User: The target is the DUF3806 domain-containing protein from Dielma fastidiosa.

Target sequence: MNQSYYESVRNQFERLRKALQEDGQTVNMCECMFLGYALDCIKLADEEFQFELDGSESSLLQFDEILHAAHLAYQTGELKEADLAEFSKLFAGYAGTVLIQQLGGVWTYAQDAAEHVGPAIDFNGNHLFMVGKMADCIIKDEPYSRFYQWIKENQ

Starting binder: MKKKSFAARFKRFRDFLKNDEWKKFIRPVVLEKIRKVLESDDDDDDEEEKERELRRLLRFERAFFD

In silico complex, binder last:
């Protein structure tokens, strides 16, 4: 496990988690949740894949391999719809945390339209619905790093 | 590689996620905030603000803990 990056994310998570317990504190609850999911994703990568997700843009190549593995499990029916939903949040945690750290943005709970409701990253005035994006990558077997590169090039 | 199938790796981690410590910690905090909104000091202080806060908390709880 890359303890340096994991510890950095864990410290950010713990700061928000403690603040969430205090009355009168404004806490970005979506940020807190997706930092927790990012920690889970780093743990999954380390324990089940022996990949070091270190928050770098190059780590997204290994992240893509994990998404591809999730696609294969989905194709066989071994990853059920409820599993897909939960793992999509886990993957959105890492993907979104890296995106924010590298490119900017902020987690929010968006309500753009009837079908565009839920957690998102507010990025340059647009909402990126990362959980849905992870599910899409898994179902269609598409690399997330391609989407990330598009975002980077179209800032 | 081949003996530990991809499904076996996700199955183990899925079980971990159902019992994840950070989720178990945060959900009670959210539920307590919901309970406090429902039991506010005065039952007729600001019904519109109370309803708006409750809706926000319930949407959040549903999104992450369903």
């Amino acid at each position: 496990m890359n303890q340096s990056y994991y510890e950095s994310v864990r410290n950010q998570f713990e700061r928000l988690r403690k603040a969430l317990q205090e009355d009168g504190q404004t806490v970005n609850m979506c940020e807190c949740m997706f930092l927790g999911y990012a920690l889970d994703c780093i743990k999954l990568a380390d324990e089940e894949f022996q990949f070091e997700l270190d928050g770098s843009e190059s780590s997204l190549l290994q992240f893509d391999e994990i998404l591809h593995a999730a696609h294969l499990a989905y194709q066989t029916g071994e990853l059920k719809e409820a599993d897909l939903a939960e793992f999509s949040k886990l993957f959105a945690g890492y993907a979104g945390t890296v995106l924010i750290q590298q490119l900017g943005g902020v987690w929010t709970y968006a309500q753009d339209a009837a079908e565009h409701v839920g957690p998102a990253i507010d990025f340059n005035g647009n909402h990126l619905f990362m959980v849905g994006k992870m599910a899409d990558c898994i179902i269609k077997d598409e690399p997330y790093s391609r989407f990330y590169q598009w975002i980077k090039e179209n800032q | 590689m081949k003996k530990k199938s991809f499904a076996a790796r996700f199955k183990r981690f899925r079980d971990f996620l159902k019992n994840d410590e950070w989720k178990k910690f945060i959900r009670p905090v959210v539920l307590e905030k919901i309970r406090k909104v429902l039991e506010s000091d005065d039952d007729d202080d600001d019904e519109e603000e109370k309803e708006r806060e409750l809706r926000r908390l319930l949407r959040f709880e549903r999104a992450f803990f369903d």

All structures and binding effects here are computed estimates, untested by experiment. What does the binder mutation R56F do?

Reply: R56, in helix 3, has no steady contact with the target. The calculation strongly favors the mutation, and it enters the parent sequence, the best design so far. F56 packs against target M29 and Y109 and makes a backbone hydrogen bond to Q111. An aromatic ring probably suits this methionine and tyrosine surface better than a flexible, charged chain.

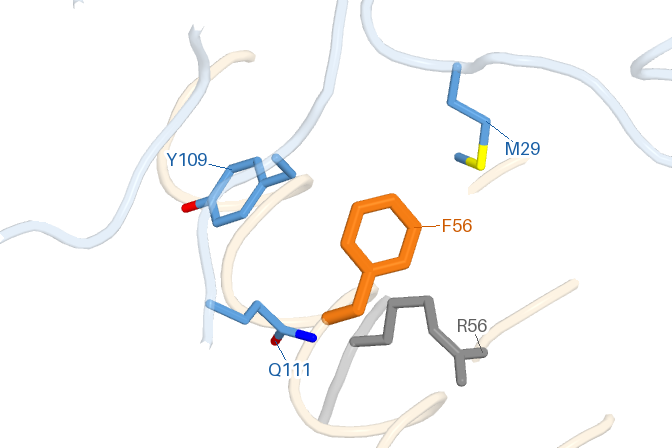
Binder R56F with target M29, Y109 and Q111, showing the old side chain in gray, the new in orange and the target's residues in blue. Throughout, dashed lines are the polar contacts of just the one model drawn; some don't hold up in repeat predictions, and the text doesn't count them.

User: What about F6Y, L17N, D20L and F60L together?

Reply: F6 touches target F49 and A69, and L17 touches target D40, F87 and L90. D20 sits near the like-charged target D40, while F60 covers target M29, C30 and M33. The set is disfavored, so the parent sequence stays. Y6 adds target L72 and position 20 sheds its repulsion, but N17 trades nonpolar packing for hydrogen bonds to target D40 and K43, and L60 loses target C30. The lost packing may outweigh the gains.

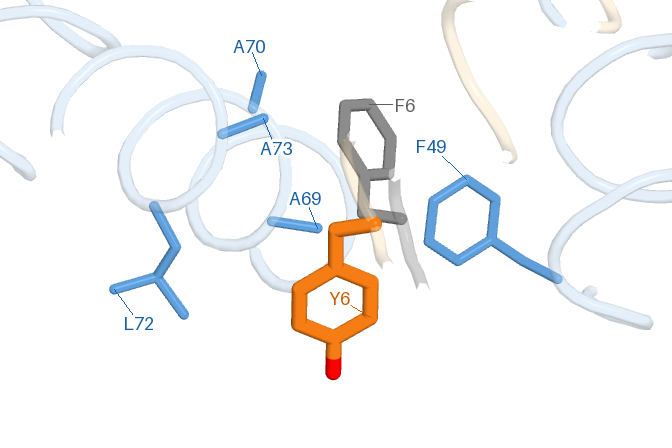
Binder F6Y beside target F49, A69 and L72.

User: How do F6P and A63T fare?

Reply: F6, in helix 1, rests on target F49 and A69, and A63, in helix 3, makes a backbone hydrogen bond to target K89. This pair is favored by the calculation and carried forward. P6 lies against target L72 and A73. T63 keeps the backbone bond, hydrogen-bonds to target Y109 and touches P119. Threonine's hydroxyl and methyl plausibly suit that mixed surface, though neither mutation is tested alone.

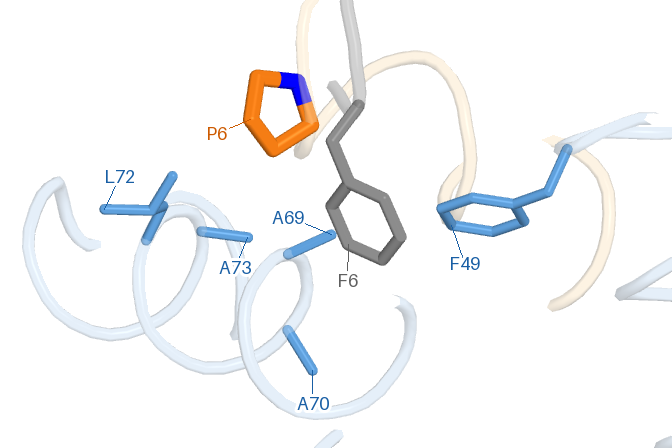
Binder F6P with target F49, A69, L72 and A73.

User: And L17M?

Reply: L17, in helix 1, contacts target E86, F87 and L90. The calculation is indifferent, and leucine stays. Methionine reaches the same residues, suggesting that either nonpolar chain fits.

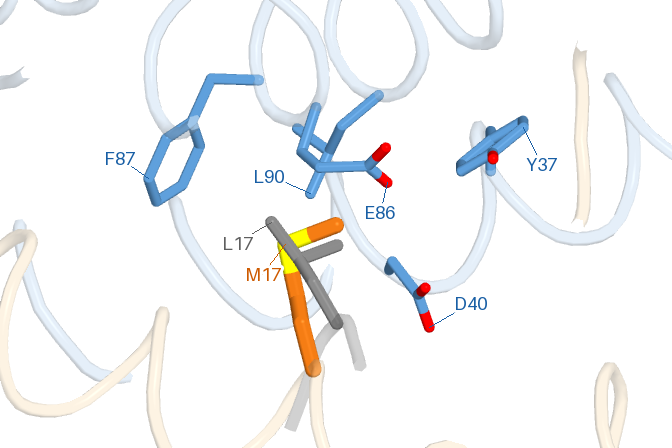
Binder L17M near target E86, F87 and L90.

User: What happens with F13S, R14Y, L17A and K36E?

Reply: Binder F13 lies against target K43, L44, E48 and F87, and L17 against target E86, F87 and L90. R14 and K36 form salt bridges with target D83 and D23, respectively. This step is disfavored and dropped. S13 and A17 only graze the target, and both bridges vanish, although Y14 meets target F87. The smaller side chains probably leave nonpolar surface uncovered.

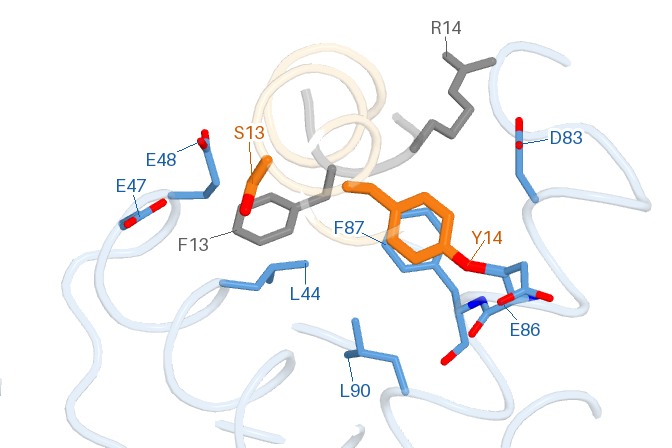
Binder F13S and R14Y with target L44, E48, D83 and F87.

User: What does K11R do?

Reply: K11, in helix 1, has no lasting partner on the target. The result is about level with the parent sequence, which is retained. Arginine finds no steady partner either, which likely explains the tie.

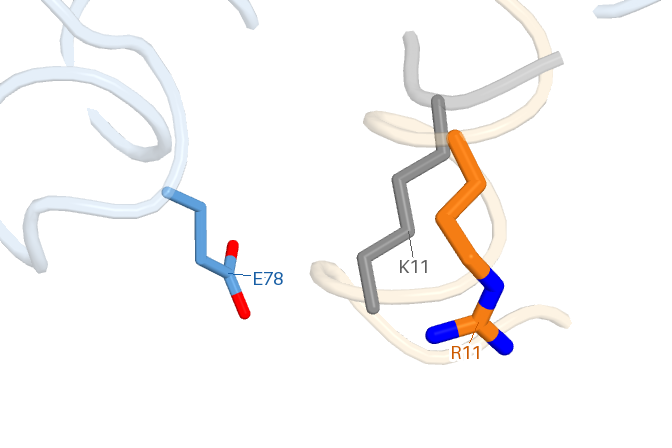
Binder K11R with target E78.

User: How about F10W, I26A, F56L and F64L?

Reply: F10 sits among target L44, F49, A69, A70, F87 and F91. I26 touches target F13 and M33, F56 touches target M29 and Y109, and F64 meets target M33, F34, Y37 and P119. The combination is strongly disfavored and discarded. The prediction cannot place this binder reliably, so there are no new contacts to interpret. Disturbing nonpolar packing on all three helices at once may be too much.

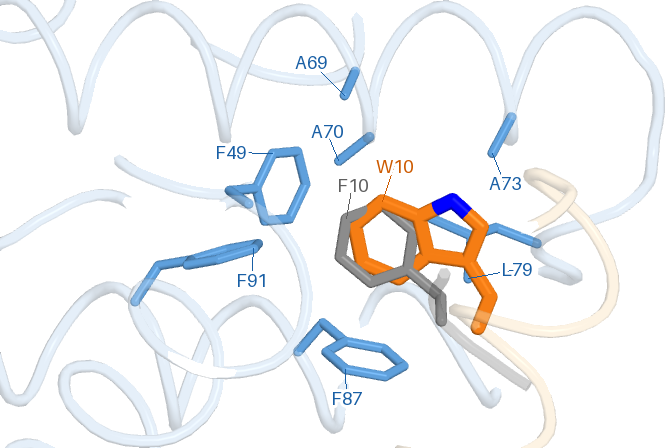
Binder F10W with target F49, A69, A70, F87 and F91.

User: And L57T alone?

Reply: L57, in helix 3, leans on target M29. The calculation strongly disfavors the change, so leucine remains. T57 has no steady contact, and helix 2 contacts shift, with binder K33 leaving target L20 and binder I26 reaching it. Threonine is shorter, more polar and less suited to helices, so it may also unsettle the binder's fold; the contacts alone hardly explain so large an effect.

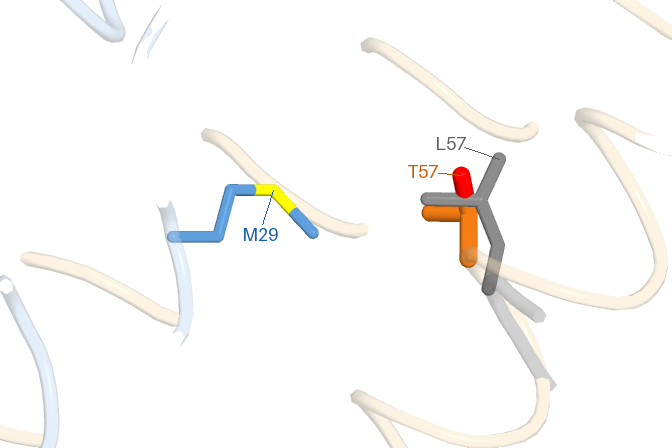
Binder L57T beside target M29.

User: What comes of R9K, F10M, F16Y and F25E?

Reply: R9 touches target E48 and F49, hydrogen-bonding to the E48 backbone, and F10 fills the pocket around target F49 and F87. F16 has no steady contact, and F25 only brushes target R17 and Q21. The calculation favors this set, which joins the parent sequence. K9 preserves the arginine's contacts, M10 touches target F49, A69, A70, A73 and F87, and binder F13 gains target F49 and I66. Y16 settles on target D40, K43 and L44, while E25 forms a salt bridge with target R17. Broader packing and charge pairing may both help, but their shares cannot be separated.

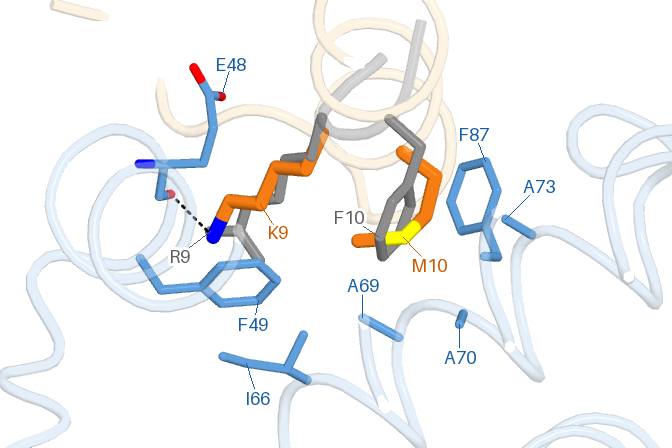
Binder F10M and R9K with target E48, F49, A69 and F87.

User: What if F56L and F64L are made as a pair?

Reply: F56 contacts target M29 and Y109, while F64, also in helix 3, nestles among target C30, M33, F34, Y37, K89 and P119. The pair is strongly disfavored and not kept. L56 retains only target Y109, and L64 only target M33. Leucine seems too small to replace the rings at one or both sites.

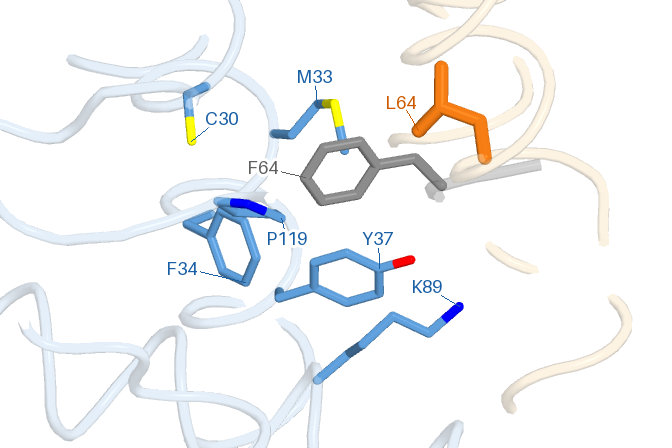
Binder F64L with target C30, M33, F34, Y37 and P119.

User: How does F13P with R14V compare?

Reply: Binder F13 is surrounded by target L44, E48, F49, I66, F87, L90 and F91, and R14 forms salt bridges with target E78 and D83. The calculation disfavors this step, leaving the parent sequence unchanged. P13 touches target E78 and F87, and V14 merely skims target D83. Losing the ring and the bridges probably hurts, and proline may distort helix 1 here.

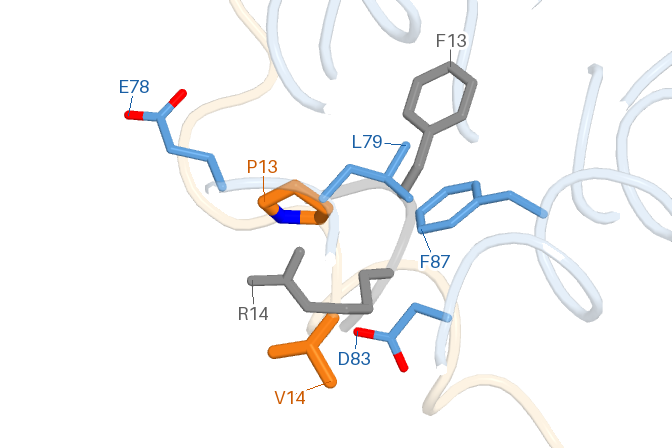
Binder F13P and R14V near target E78, D83 and F87, with the old binder laid onto the new pose.

User: What about K4N, K9N, F13W and F64Y?

Reply: K4, in a loop, pairs with target E48, and K9 touches target E48 and F49. Binder F13 occupies the pocket lined by target L44, I66 and F91, and F64 the one around target M33 and F34. These mutations are strongly disfavored and set aside. The asparagines make little or no contact, W13 loses target I66, L90 and F91, and Y64 loses target C30 and F34. The pockets may be poorly suited to extra bulk or a hydroxyl, though the lost lysine contacts could also matter.

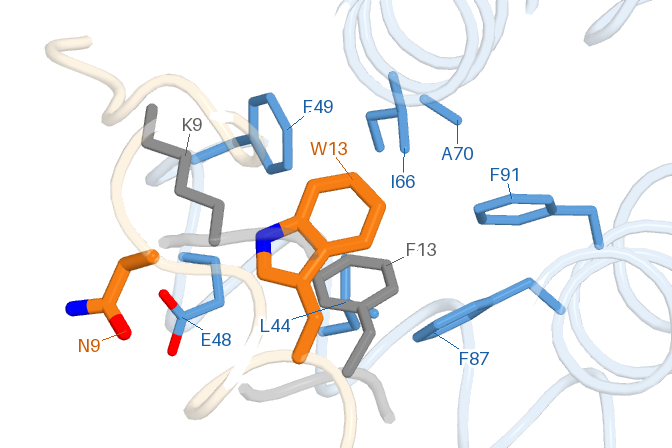
Binder F13W and K9N with target L44, E48, F49 and F87.

User: What do M10K, K11S, R14K and K33H do?

Reply: M10 lies in the pocket around target F49 and F87, K11 scarcely reaches target E78, R14 bridges to target E78 and D83, and K33 rests on target L20. The set is disfavored by the calculation and dropped. S11 hydrogen-bonds to target E78, but K10, K14 and H33 have no steady contacts. The cost of burying a charge at position 10 is one plausible cause.

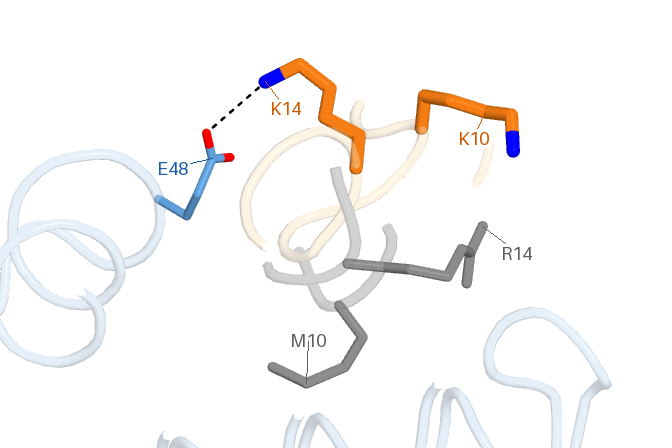
Binder M10K and R14K with target E48, the old binder superimposed on the new pose.

User: And W22I with R59L?

Reply: W22, in helix 2, spans target F13, M33, G36, Y37 and D40, hydrogen-bonding to D40. R59 lies along target Y109 and V117 and hydrogen-bonds to Q111. The calculation strongly disfavors the pair, and the parent sequence stands. I22 keeps only target M33 and G36, while L59 maintains its packing but loses the bond to target Q111. Removing tryptophan's broad ring and hydrogen-bond donor looks the likelier cause, although it is not isolated.

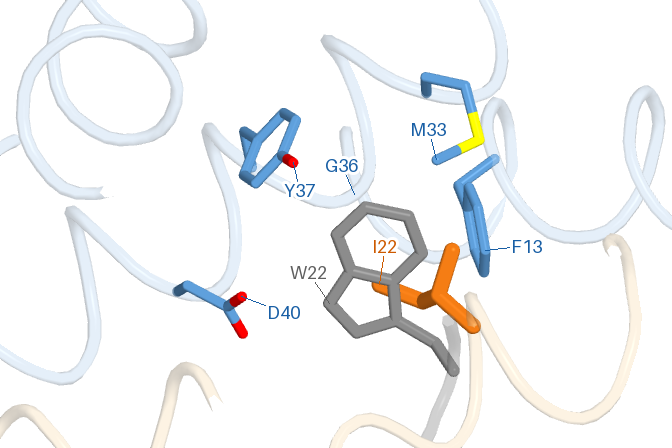
Binder W22I with target F13, M33, G36, Y37 and D40.

User: How do E25K and K36I fare?

Reply: E25 and K36, both in helix 2, form salt bridges with target R17 and D23, respectively. This step is disfavored and not adopted. K25 puts a positive charge beside target R17, and I36 has no steady contact. The loss of complementary charges is the likely explanation.

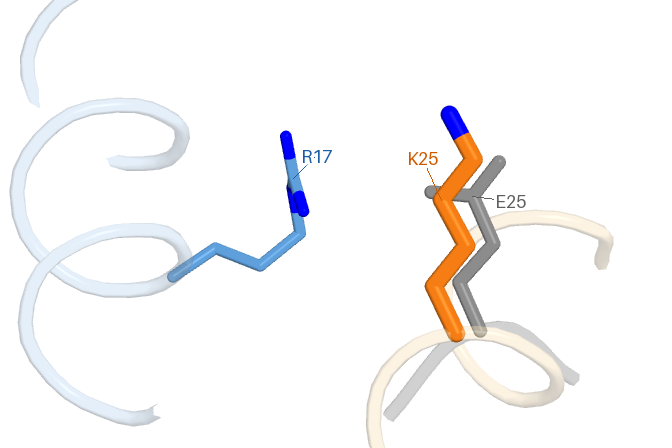
Binder E25K beside target R17.

User: What happens with P6W, M10F, D20Y and K23V?

Reply: P6 touches target A69 and L72, M10 occupies the pocket around target F49 and F87, and D20 lies near target D40. K23 hydrogen-bonds to target Y37 and pairs with target E86. The calculation disfavors the set, so none is kept. W6 meets target F49 and A69 and F10 fills the pocket, but Y20 makes only glancing contact and V23 loses both partners. Since phenylalanine occupies position 10 in earlier parent sequences, the lost lysine or the bulk at position 6 may matter more.

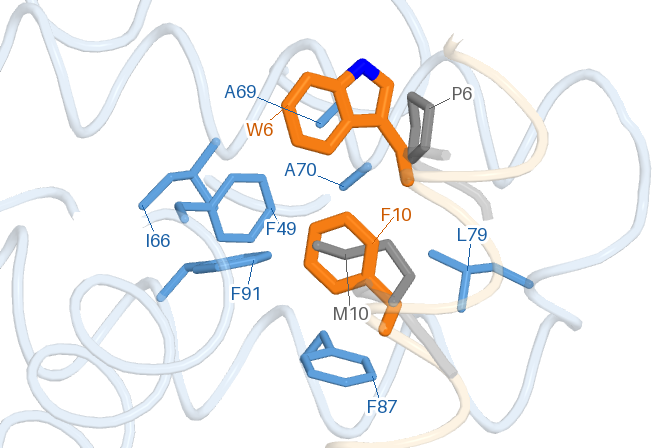
Binder M10F and P6W with target F49, A69, F87 and F91.

User: What about L17M with R59S?

Reply: L17 touches target Y37, E86, F87 and L90, and R59 engages target Y109, Q111 and V117. The pair is neither favored nor disfavored, and the parent sequence stays. M17 keeps most of leucine's contacts. S59 retains the backbone bond to target Y109 and adds a further hydrogen bond to it, perhaps offsetting the loss of arginine's reach.

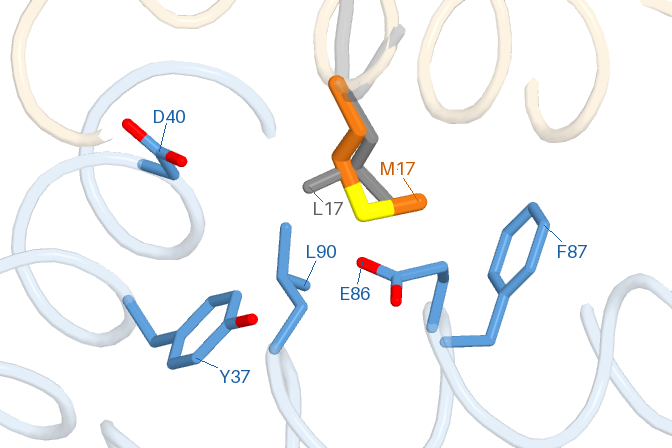
Binder L17M with target Y37, E86, F87 and L90.

User: Which design comes out best overall?

Reply: The one carrying F6P, R9K, F10M, F16Y, F25E, R56F and A63T. The calculation strongly favors it over the start, and its interface is predicted with confidence.

Final binder: MKKKSPAAKMKRFRDYLKNDEWKKEIRPVVLEKIRKVLESDDDDDDEEEKERELRFLLRFERTFFD

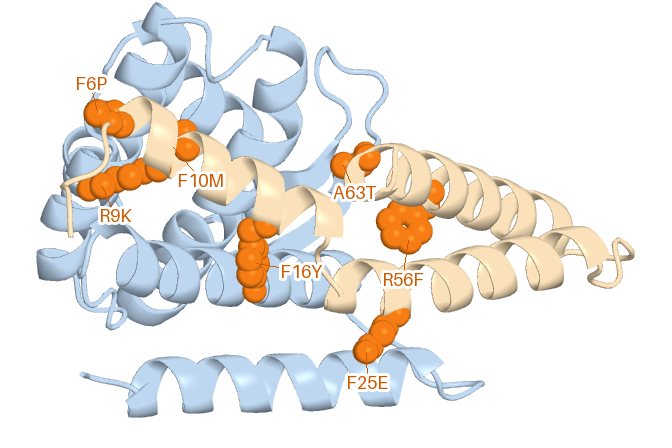
The whole final complex, with the target in pale blue, the binder in pale orange and side chains that differ from the start as orange spheres.

User: What does this target want from a binder?

Reply: The predictions favor nonpolar packing from all three helices, bordered by matching charges. The clearest evidence, from single mutations, is at target M29, where binder position 56 prefers phenylalanine to arginine and position 57 prefers leucine to threonine.

Grouped mutations suggest keeping binder W22, F60 and F64 as aromatics around target M33. In helix 1, they point to phenylalanine at 13, a nonpolar chain such as methionine at 10, and leucine or methionine at 17, all around target F87. Binder P6, Y16 and T63 belong to favored sets, without individual credit. Around the edges, the predictions favor positive binder residues at 4, 14, 23 and 36, facing target E48, D83, E86 and D23 respectively, and a negative one at 25, facing target R17.

Arginine at binder position 11 appears tolerated, as does serine at 59 alongside L17M. The predictions argue against shrinking the aromatic anchors, enlarging those at 13 and 64, placing charged or small polar groups in the nonpolar pockets, and breaking or reversing the salt bridges.